The target is the archaeal transcription elongation factor Spt5, or possibly one domain of it: MLFAYRVTAGQESIVADLLHEKVKKTHAPINTIIVSPRLRGYLIMESNNEIEAHKIIQNVPHIKGTLHRTMAIADLGELLHSKPVEMVLNPGDLVEVISGPFKGERAKVVRTDKEKDDVTVELIEVAVPIPVTIKTNSIRVVEAAKPNA

The starting design is a 70-residue minibinder: MKFEAESSGRVVLRGKDAKELAKKVGIDDEDSKFIYELIELFAEGDPDDQFTIYFLSPPYAKIFEKLLEQ

Structure prediction before any mutation:
Amino acid sequence: MLFAYRVTAGQESIVADLLHEKVKKTHAPINTIIVSPRLRGYLIMESNNEIEAHKIIQNVPHIKGTLHRTMAIADLGELLHSKPVEMVLNPGDLVEVISGPFKGERAKVVRTDKEKDDVTVELIEVAVPIPVTIKTNSIRVVEAAKPNA
Amino acid sequence: MKFEAESSGRVVLRGKDAKELAKKVGIDDEDSKFIYELIELFAEGDPDDQFTIYFLSPPYAKIFEKLLEQ
């Protein structure tokens, strides 16, 4: 059975390390932990025991909650196969922040940095445009800007 | 303890590494079947995606240790 847990974005590996140590100390029946940049803000756990999977996360920092449904491998596949390739970012594109402290805000792309996988955006729903740099995994394109000829 | 953290407890794979690993996993028991299905799932995606997998049950750790020895 696969279980998904919401974690603070950027803290996935830290949470996984803490859970790994806790599982070793308590001998909890946890089989697998999975994290990936494609699953930003989530941690996947595999266990045969739902009660122990939810118990082990108690008092672990950065865990924000659990999804209430078990996942099948196919569900995990759909999350992993959603690709950043479809998210081509150009300056002027209208995007929506989908994770982090600015979740739900709309912004315009100012510039991208493919080497760092970052995008600098300006929030458009504020009185003063505020440039913020966030990971490309934290946004989705709402409306593409027309490219210059 | 360190061995479990670095060689039997945690592995970092790219999608293309998962594809190569999938060729080595033998389906001899229920534990190897699950590991194969998981590796194949990673192999079906973008070959440049990166996954960190903590395998914490002794059967899973043994299977991965054998794969790494090859």

The site centers on a target strand, Asn31 to Val35, which pairs with the binder's second strand through backbone hydrogen bonds. On one side, a target helix carrying Ala16, Asp17, His20 and Val23 meets binder Tyr54 and Leu56. On the other, target Ile34, Ile73, Leu76, Gly77 and Leu80 form a nonpolar surface under the binder's second helix.

All structures and effects on binding described here are computed, not measured. Each round mutates the current lead, the best binder so far.

What happens when round 1 changes two loop residues, glutamate 4 to valine and leucine 56 to phenylalanine?

Result: Predicted binding is about the same, and the starting design remains the current lead. Position 4 has no steady target contact either way. Phe56 keeps leucine's partners and adds target Lys24, while binder Ser57 and Tyr60 stop resting against target Asn31.

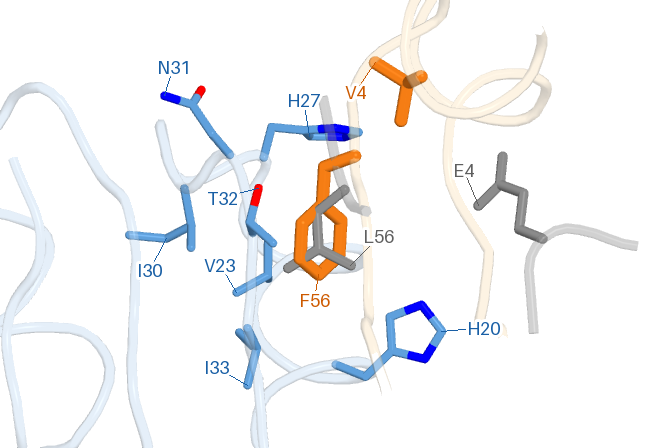
Leucine 56 to phenylalanine and glutamate 4 to valine, with old side chains gray, new ones orange, and target residues including His20, Val23 and Ile33 blue. In every panel, a dashed line is a polar contact in that particular model; the text follows the consensus of the predictions, so the two can differ.

How does round 2 fare with phenylalanine 42 to tyrosine in the second helix and tyrosine 54 to phenylalanine in the pairing strand?

Result: The pair is predicted to weaken binding and is dropped. Without its hydroxyl, residue 54 loses a hydrogen bond to target Asp17. Residue 42 keeps target Leu80 but leaves Ile34 for Ser36 and Arg38, perhaps because its new hydroxyl suits more polar surroundings.

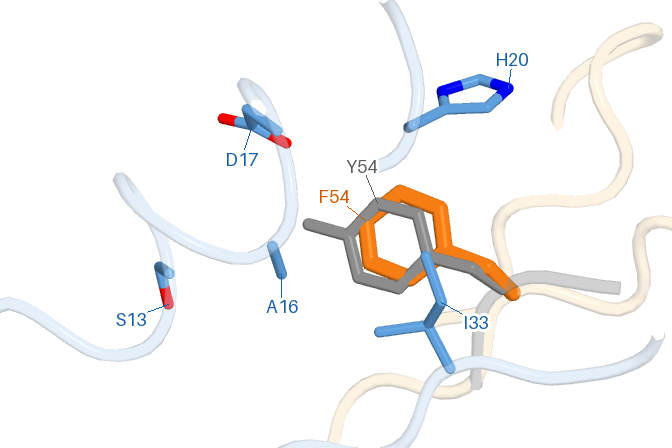
Tyrosine 54 to phenylalanine beside target Ala16, Asp17, His20 and Ile33.

In round 3, what comes of glutamate 37 to alanine in the second helix and phenylalanine 55 to valine in the strand?

Result: The variant scores about level with the current lead and is not kept. Before and after, position 37 only grazes target Ile73, and position 55 target Asn31, so there may be little to lose. Elsewhere, binder Leu38 gains target Ile73, and binder Asp49 loses its salt bridge to target Arg38.

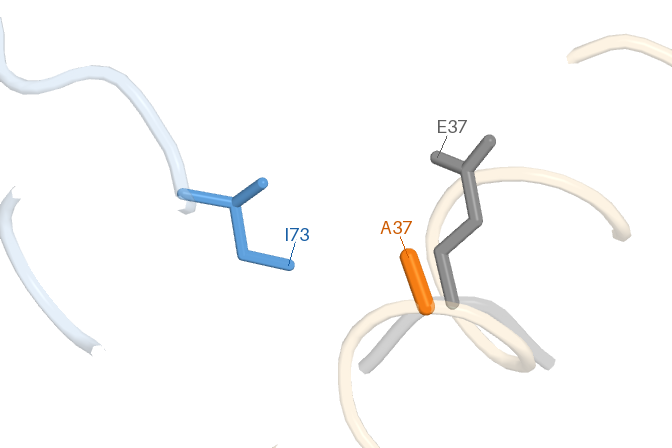
Glutamate 37 to alanine next to target Ile73.

What if round 4 combines tyrosine 54 to phenylalanine with leucine 56 to tyrosine?

Result: Expected affinity hardly moves, so the current lead stays. The hydrogen bond to target Asp17 disappears, but Phe54 makes a backbone hydrogen bond with target Thr32, and Tyr56 bonds to target His20. New hydrogen bonds need not bring a net gain, since polar groups give up water to form them.

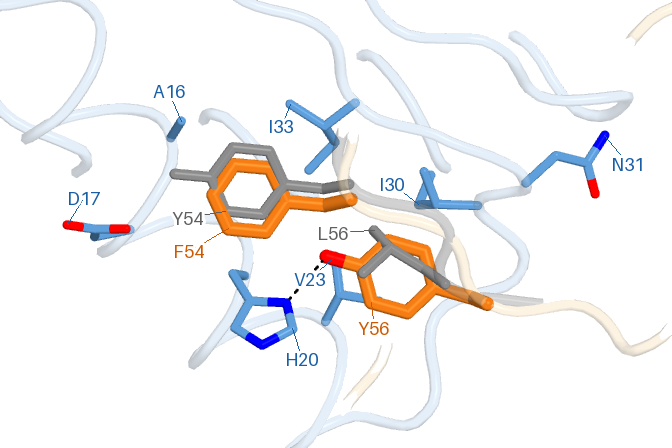
Leucine 56 to tyrosine and tyrosine 54 to phenylalanine, with target Asp17, His20, Val23 and Ile33.

What follows in round 5 from aspartate 49 to glutamate and glutamine 50 to asparagine, where a loop enters the strand?

Result: The pair is computed to be roughly neutral and is set aside. Residue 49 trades its salt bridge with target Arg38 for contact with Pro37, and residue 50 loses its backbone hydrogen bond to target Ser36. Binder Phe42 picks up target Ser36 and Leu39, which may compensate.

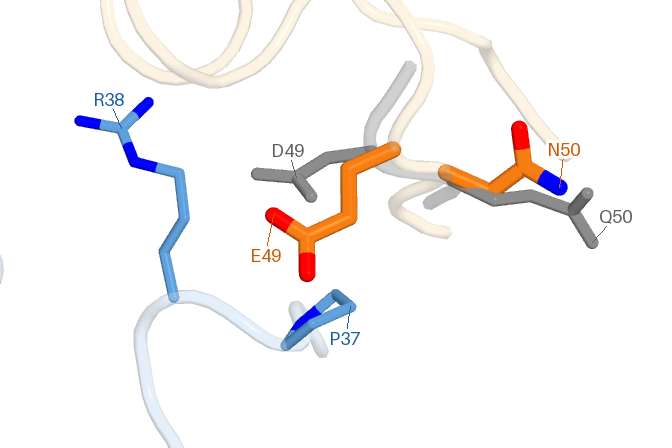
Aspartate 49 to glutamate and glutamine 50 to asparagine near target Pro37 and Arg38, with the old binder laid onto the new pose.

How does tyrosine 54 to phenylalanine do in round 6, alongside tyrosine 60 to glutamine in the third helix?

Result: Together they are expected to enhance affinity, and both enter the current lead. Gln60 hydrogen-bonds to target Thr32, where tyrosine leaned on Asn31. Phe54 gives up target Asp17 but still covers Ala16, His20 and Ile33. The glutamine's bond is a plausible contributor, although neither mutation is tested alone.

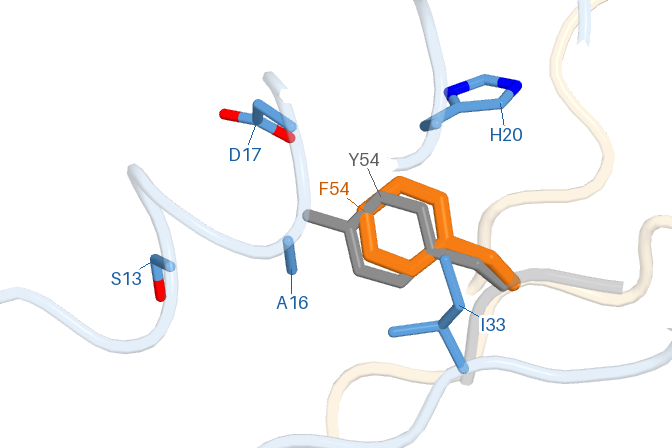
Tyrosine 54 to phenylalanine among target Ala16, Asp17, His20 and Ile33.

What does round 7 yield with glutamate 37 to aspartate in the second helix and glutamate 65 to glutamine in the third?

Result: This variant scores above the current lead and replaces it. Residue 37 lies against target Ile73 in both designs, and residue 65 has no lasting contact in either. The binder sheds a negative charge, but the contacts do not explain the gain.

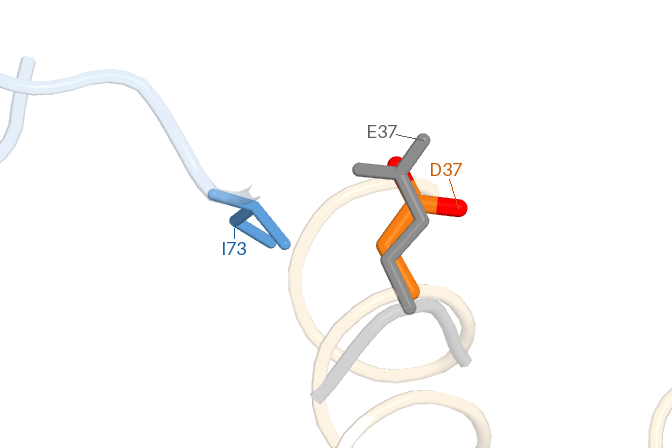
Glutamate 37 to aspartate beside target Ile73.

In round 8, what is the effect of phenylalanine 34 to tyrosine and leucine 41 to aspartate, both in the second helix?

Result: They are predicted to weaken binding greatly and are discarded. In the current lead, Phe34 touches target Leu2, Thr32, Glu46 and Ile73, while Leu41 covers target Leu76, Gly77 and Leu80. The variant cannot be placed reliably, so its contacts are unknown. Burying a charge on that nonpolar surface would probably be costly.

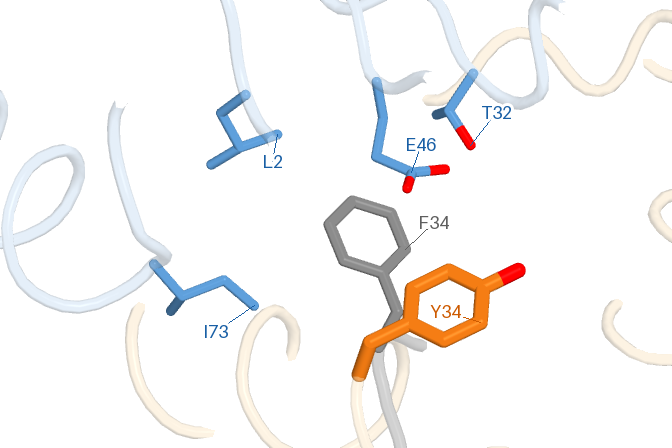
Phenylalanine 34 to tyrosine with target Leu2, Thr32, Glu46 and Ile73, the variant laid onto the earlier design's pose.

What about leucine 41 to isoleucine with leucine 56 to glutamate, in round 9?

Result: Little change in affinity is expected, and neither is adopted. Ile41 stays nonpolar, keeping target Gly77 and exchanging Leu76 and Leu80 for Ile73 and a backbone hydrogen bond to His81. Glu56 hydrogen-bonds to target His20 and preserves the backbone pairing with Asn31, which may be why a charge is tolerated here.

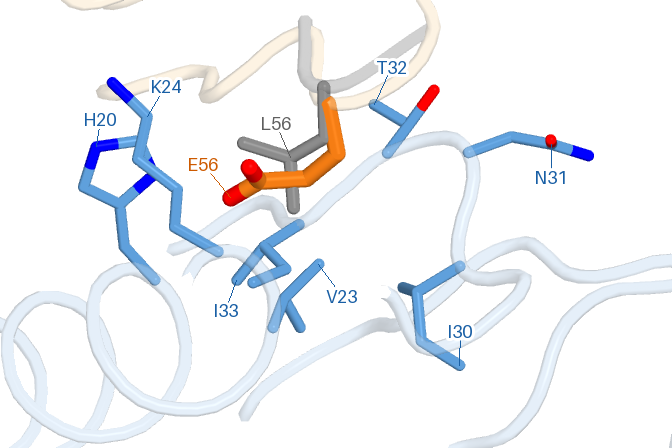
Leucine 56 to glutamate near target His20, Val23, Asn31 and Ile33.

How does round 10 turn out with the loop mutations serine 7 to alanine, leucine 56 to phenylalanine and serine 57 to leucine?

Result: The set is computed to be unfavorable and is left behind. Ala7 loses a faint contact with target Lys24, and Phe56 retains leucine's partners. Leu57 still touches target Asn31 but no longer pairs with its backbone, and binder Ser8 loses its bond to target His20. Since Phe56 is tolerated in round 1, these lost bonds are the likelier cause.

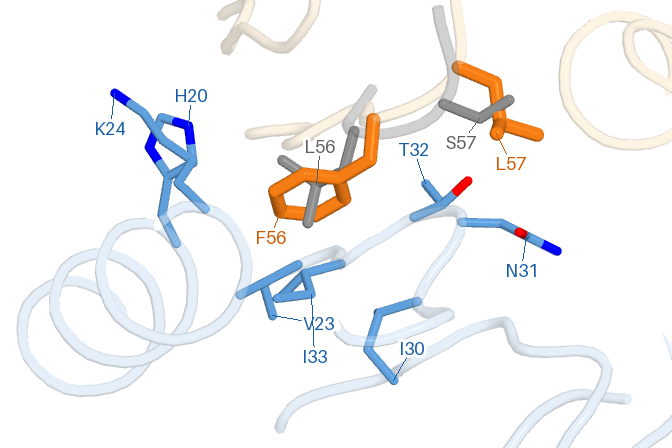
Leucine 56 to phenylalanine and serine 57 to leucine, with target His20, Val23, Asn31 and Ile33.

Where do leucine 41 to asparagine and glutamine 50 to methionine leave the design in round 11?

Result: It scores far below the current lead, which stays. Met50 keeps the backbone hydrogen bond to target Ser36. Asn41 makes one to target His81 but abandons Leu76, Gly77 and Leu80, and binder Phe51 also loses target Leu80. A polar bond appears to be a poor substitute for this packing.

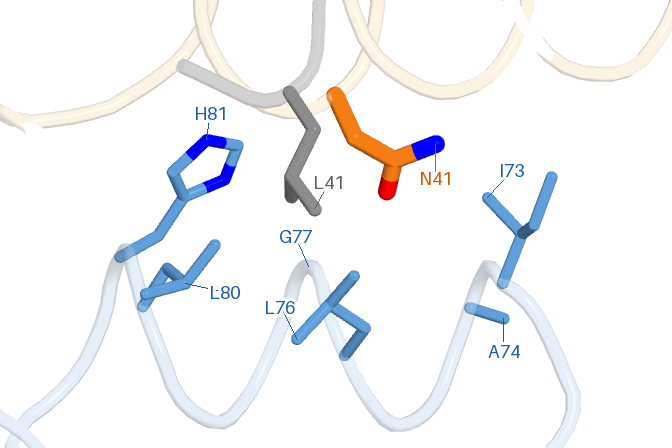
Leucine 41 to asparagine facing target Leu76, Gly77, Leu80 and His81.

What happens in round 12 with phenylalanine 34 to histidine, plus isoleucine 53 to valine and phenylalanine 54 to tyrosine in the strand?

Result: The combination is expected to reduce affinity sharply and is rejected. His34 hydrogen-bonds to target Glu46 but loses Leu2, Thr32 and Ile73. Val53 still meets target Ile34, and Tyr54 regains the bond to target Asp17. Lost packing at position 34 is the leading suspect, though several strand contacts also disappear.

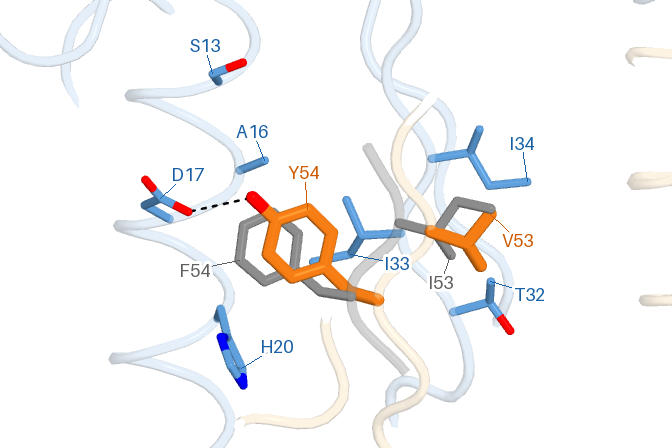
Phenylalanine 54 to tyrosine and isoleucine 53 to valine by target Asp17, His20 and Ile34, with the old binder laid onto the new pose.

How does the design respond in round 13 to leucine 41 to asparagine, glutamate 44 to leucine and phenylalanine 51 to threonine?

Result: Binding is predicted to weaken greatly, and none is kept. Asn41 bonds to the backbone of target Gly77 in place of leucine's packing, while Leu44, further along the helix, merely brushes target His81. In the strand, Thr51 bonds to target Ser36 but releases Leu80. Uncovering that leucine probably outweighs the new bonds.

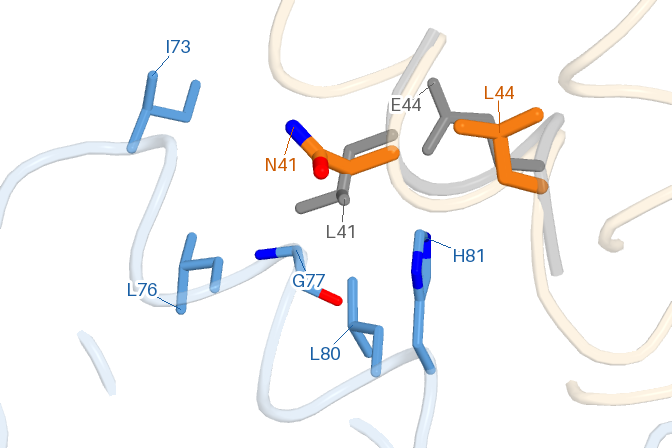
Leucine 41 to asparagine and glutamate 44 to leucine by target Gly77, Leu80 and His81, with the old binder laid onto the new pose.

What do methionine 1 to glycine, serine 8 to aspartate and glutamate 44 to threonine bring in round 14?

Result: Computed binding is essentially unchanged, as is the current lead. Position 1 makes no steady contact, and Thr44 only skims target His81. In its loop, Asp8 keeps the backbone hydrogen bond to target His20 and adds packing there. Binder Arg10 gains a salt bridge to target Asp17, without evident net benefit.

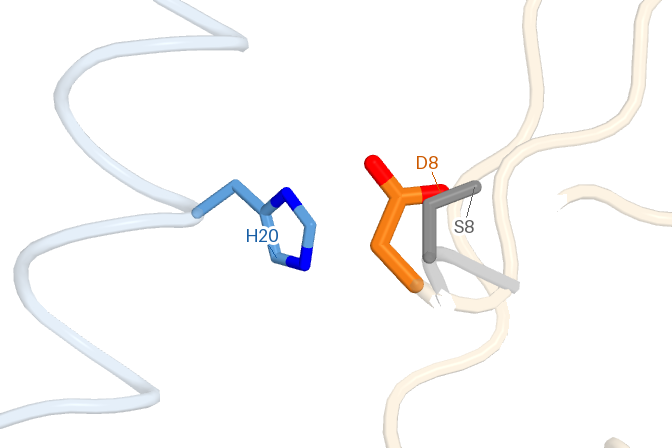
Serine 8 to aspartate next to target His20.

What if round 15 changes aspartate 49 to tryptophan and phenylalanine 51 to leucine?

Result: The variant scores below the current lead and is dropped. Trp49 forfeits the salt bridge to target Arg38 and finds no steady partner. Leu51 moves from target Ser36 and Leu80 to Ile34, which binder Ile53 no longer touches. Rounds 3 and 5 lose the same bridge without penalty, suggesting that the altered packing matters more.

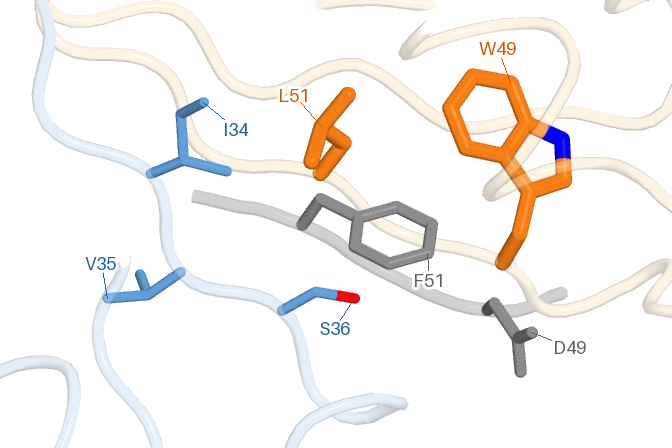
Phenylalanine 51 to leucine and aspartate 49 to tryptophan with target Ile34, Val35 and Ser36, the old binder laid onto the new pose.

In round 16, how do leucine 41 to threonine and isoleucine 53 to aspartate fare?

Result: They are computed to be strongly unfavorable and go no further. No trustworthy arrangement of the complex emerges. In the current lead, Leu41 covers target Leu76, Gly77 and Leu80, and Ile53 rests on target Ile34, so both mutations presumably put polar groups where nonpolar ones fit.

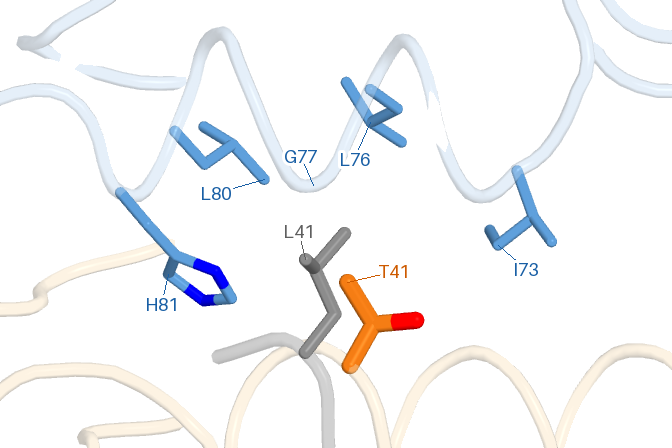
Leucine 41 to threonine with target Ile73, Leu76, Gly77 and Leu80.

What comes of glutamine 50 to glutamate and serine 57 to asparagine, at opposite ends of the strand, in round 17?

Result: Predicted affinity stays about level, and the current lead holds. Both positions keep their backbone hydrogen bonds, to target Ser36 and Asn31 respectively. Asn57 adds a bond to target Asn31, possibly offset by binder Phe55 and Gln60 losing hold of target Thr32.

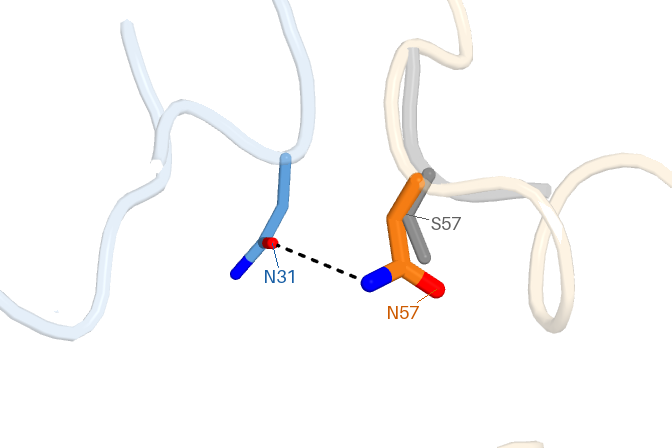
Serine 57 to asparagine beside target Asn31.

What does round 18 show for lysine 2 to proline, glutamate 44 to threonine and glycine 45 to valine?

Result: The set is predicted to strengthen binding, and all three join the current lead. Position 2 has no steady contact before or after. Thr44 hydrogen-bonds to target His81, and Val45, in the loop after the second helix, lays a nonpolar side chain on target Leu80. Binder Leu41 also regains target Ile73. Thr44 comes with no gain in round 14, so valine may help directly or by positioning it.

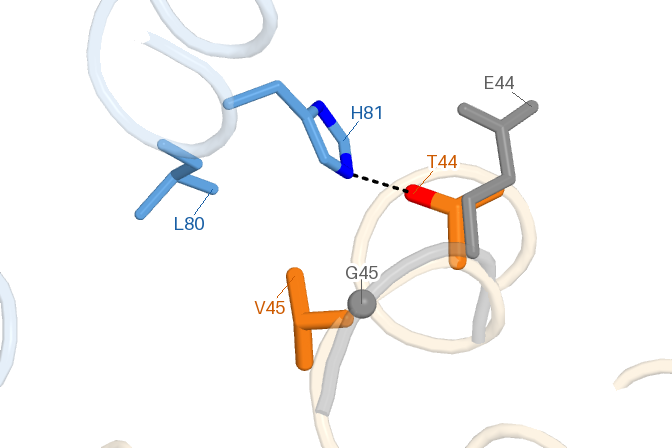
Glycine 45 to valine and glutamate 44 to threonine with target Leu80 and His81.

How does round 19 go with leucine 41 to valine, isoleucine 53 to valine and serine 57 to asparagine?

Result: These are expected to reduce affinity greatly and are not retained. Val53 keeps target Ile34, and Asn57 bonds to target Asn31 as in round 17. Val41 holds target Ile73 but loses Leu76, Gly77 and Leu80. Valine is nonpolar, but seems too short to span this surface.

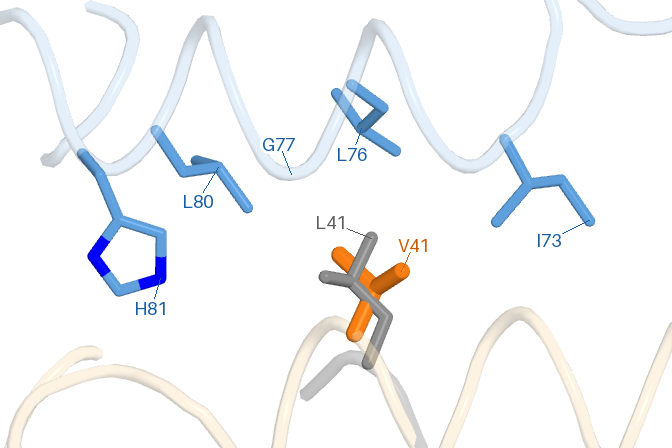
Leucine 41 to valine facing target Ile73, Leu76, Gly77 and Leu80.

The best design overall comes from round 18 and scores far above the start. It carries lysine 2 to proline, glutamate 37 to aspartate, glutamate 44 to threonine, glycine 45 to valine, tyrosine 54 to phenylalanine, tyrosine 60 to glutamine and glutamate 65 to glutamine.

Its sequence is: MPFEAESSGRVVLRGKDAKELAKKVGIDDEDSKFIYDLIELFATVDPDDQFTIFFLSPPQAKIFQKLLEQ

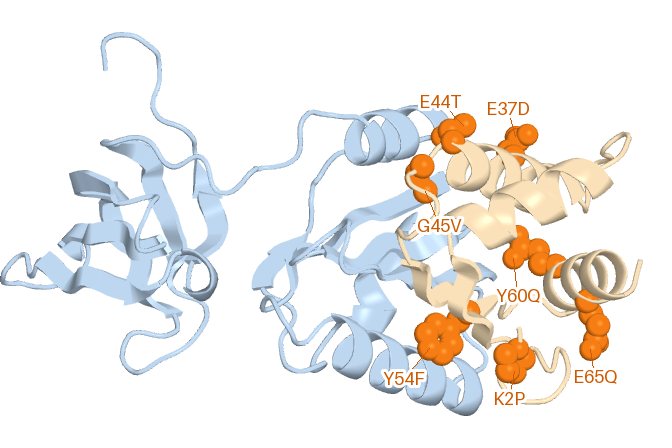
The whole final complex, with the target pale blue, the binder pale orange and side chains that differ from the start as orange spheres.

For this target, the predictions favor backbone pairing flanked by nonpolar packing. Binder residues 52, 54, 56 and 57 pair with target Val35, Ile33 and Asn31. On one side, the binder's aromatic residue 54 covers target Ala16 and His20, while position 56 accepts leucine, aromatic rings or glutamate. On the other, binder Phe34, Leu38, Leu41, Phe42, Phe51 and Ile53 cover the surface around target Ile34, Ile73 and Leu80, with position 41 appearing to need a nonpolar side chain of leucine's size. At the rim, the favored combinations place binder Val45 on target Leu80, with hydrogen bonds from binder Thr44 and Gln60 to target His81 and Thr32.

The predictions disfavor designs with short or polar residues at binder position 41, replacements for the phenylalanines at 34, 42 and 51, aspartate at 53 or leucine at 57, although each was tried only alongside other mutations. Above all, they argue against giving up nonpolar packing to gain a hydrogen bond.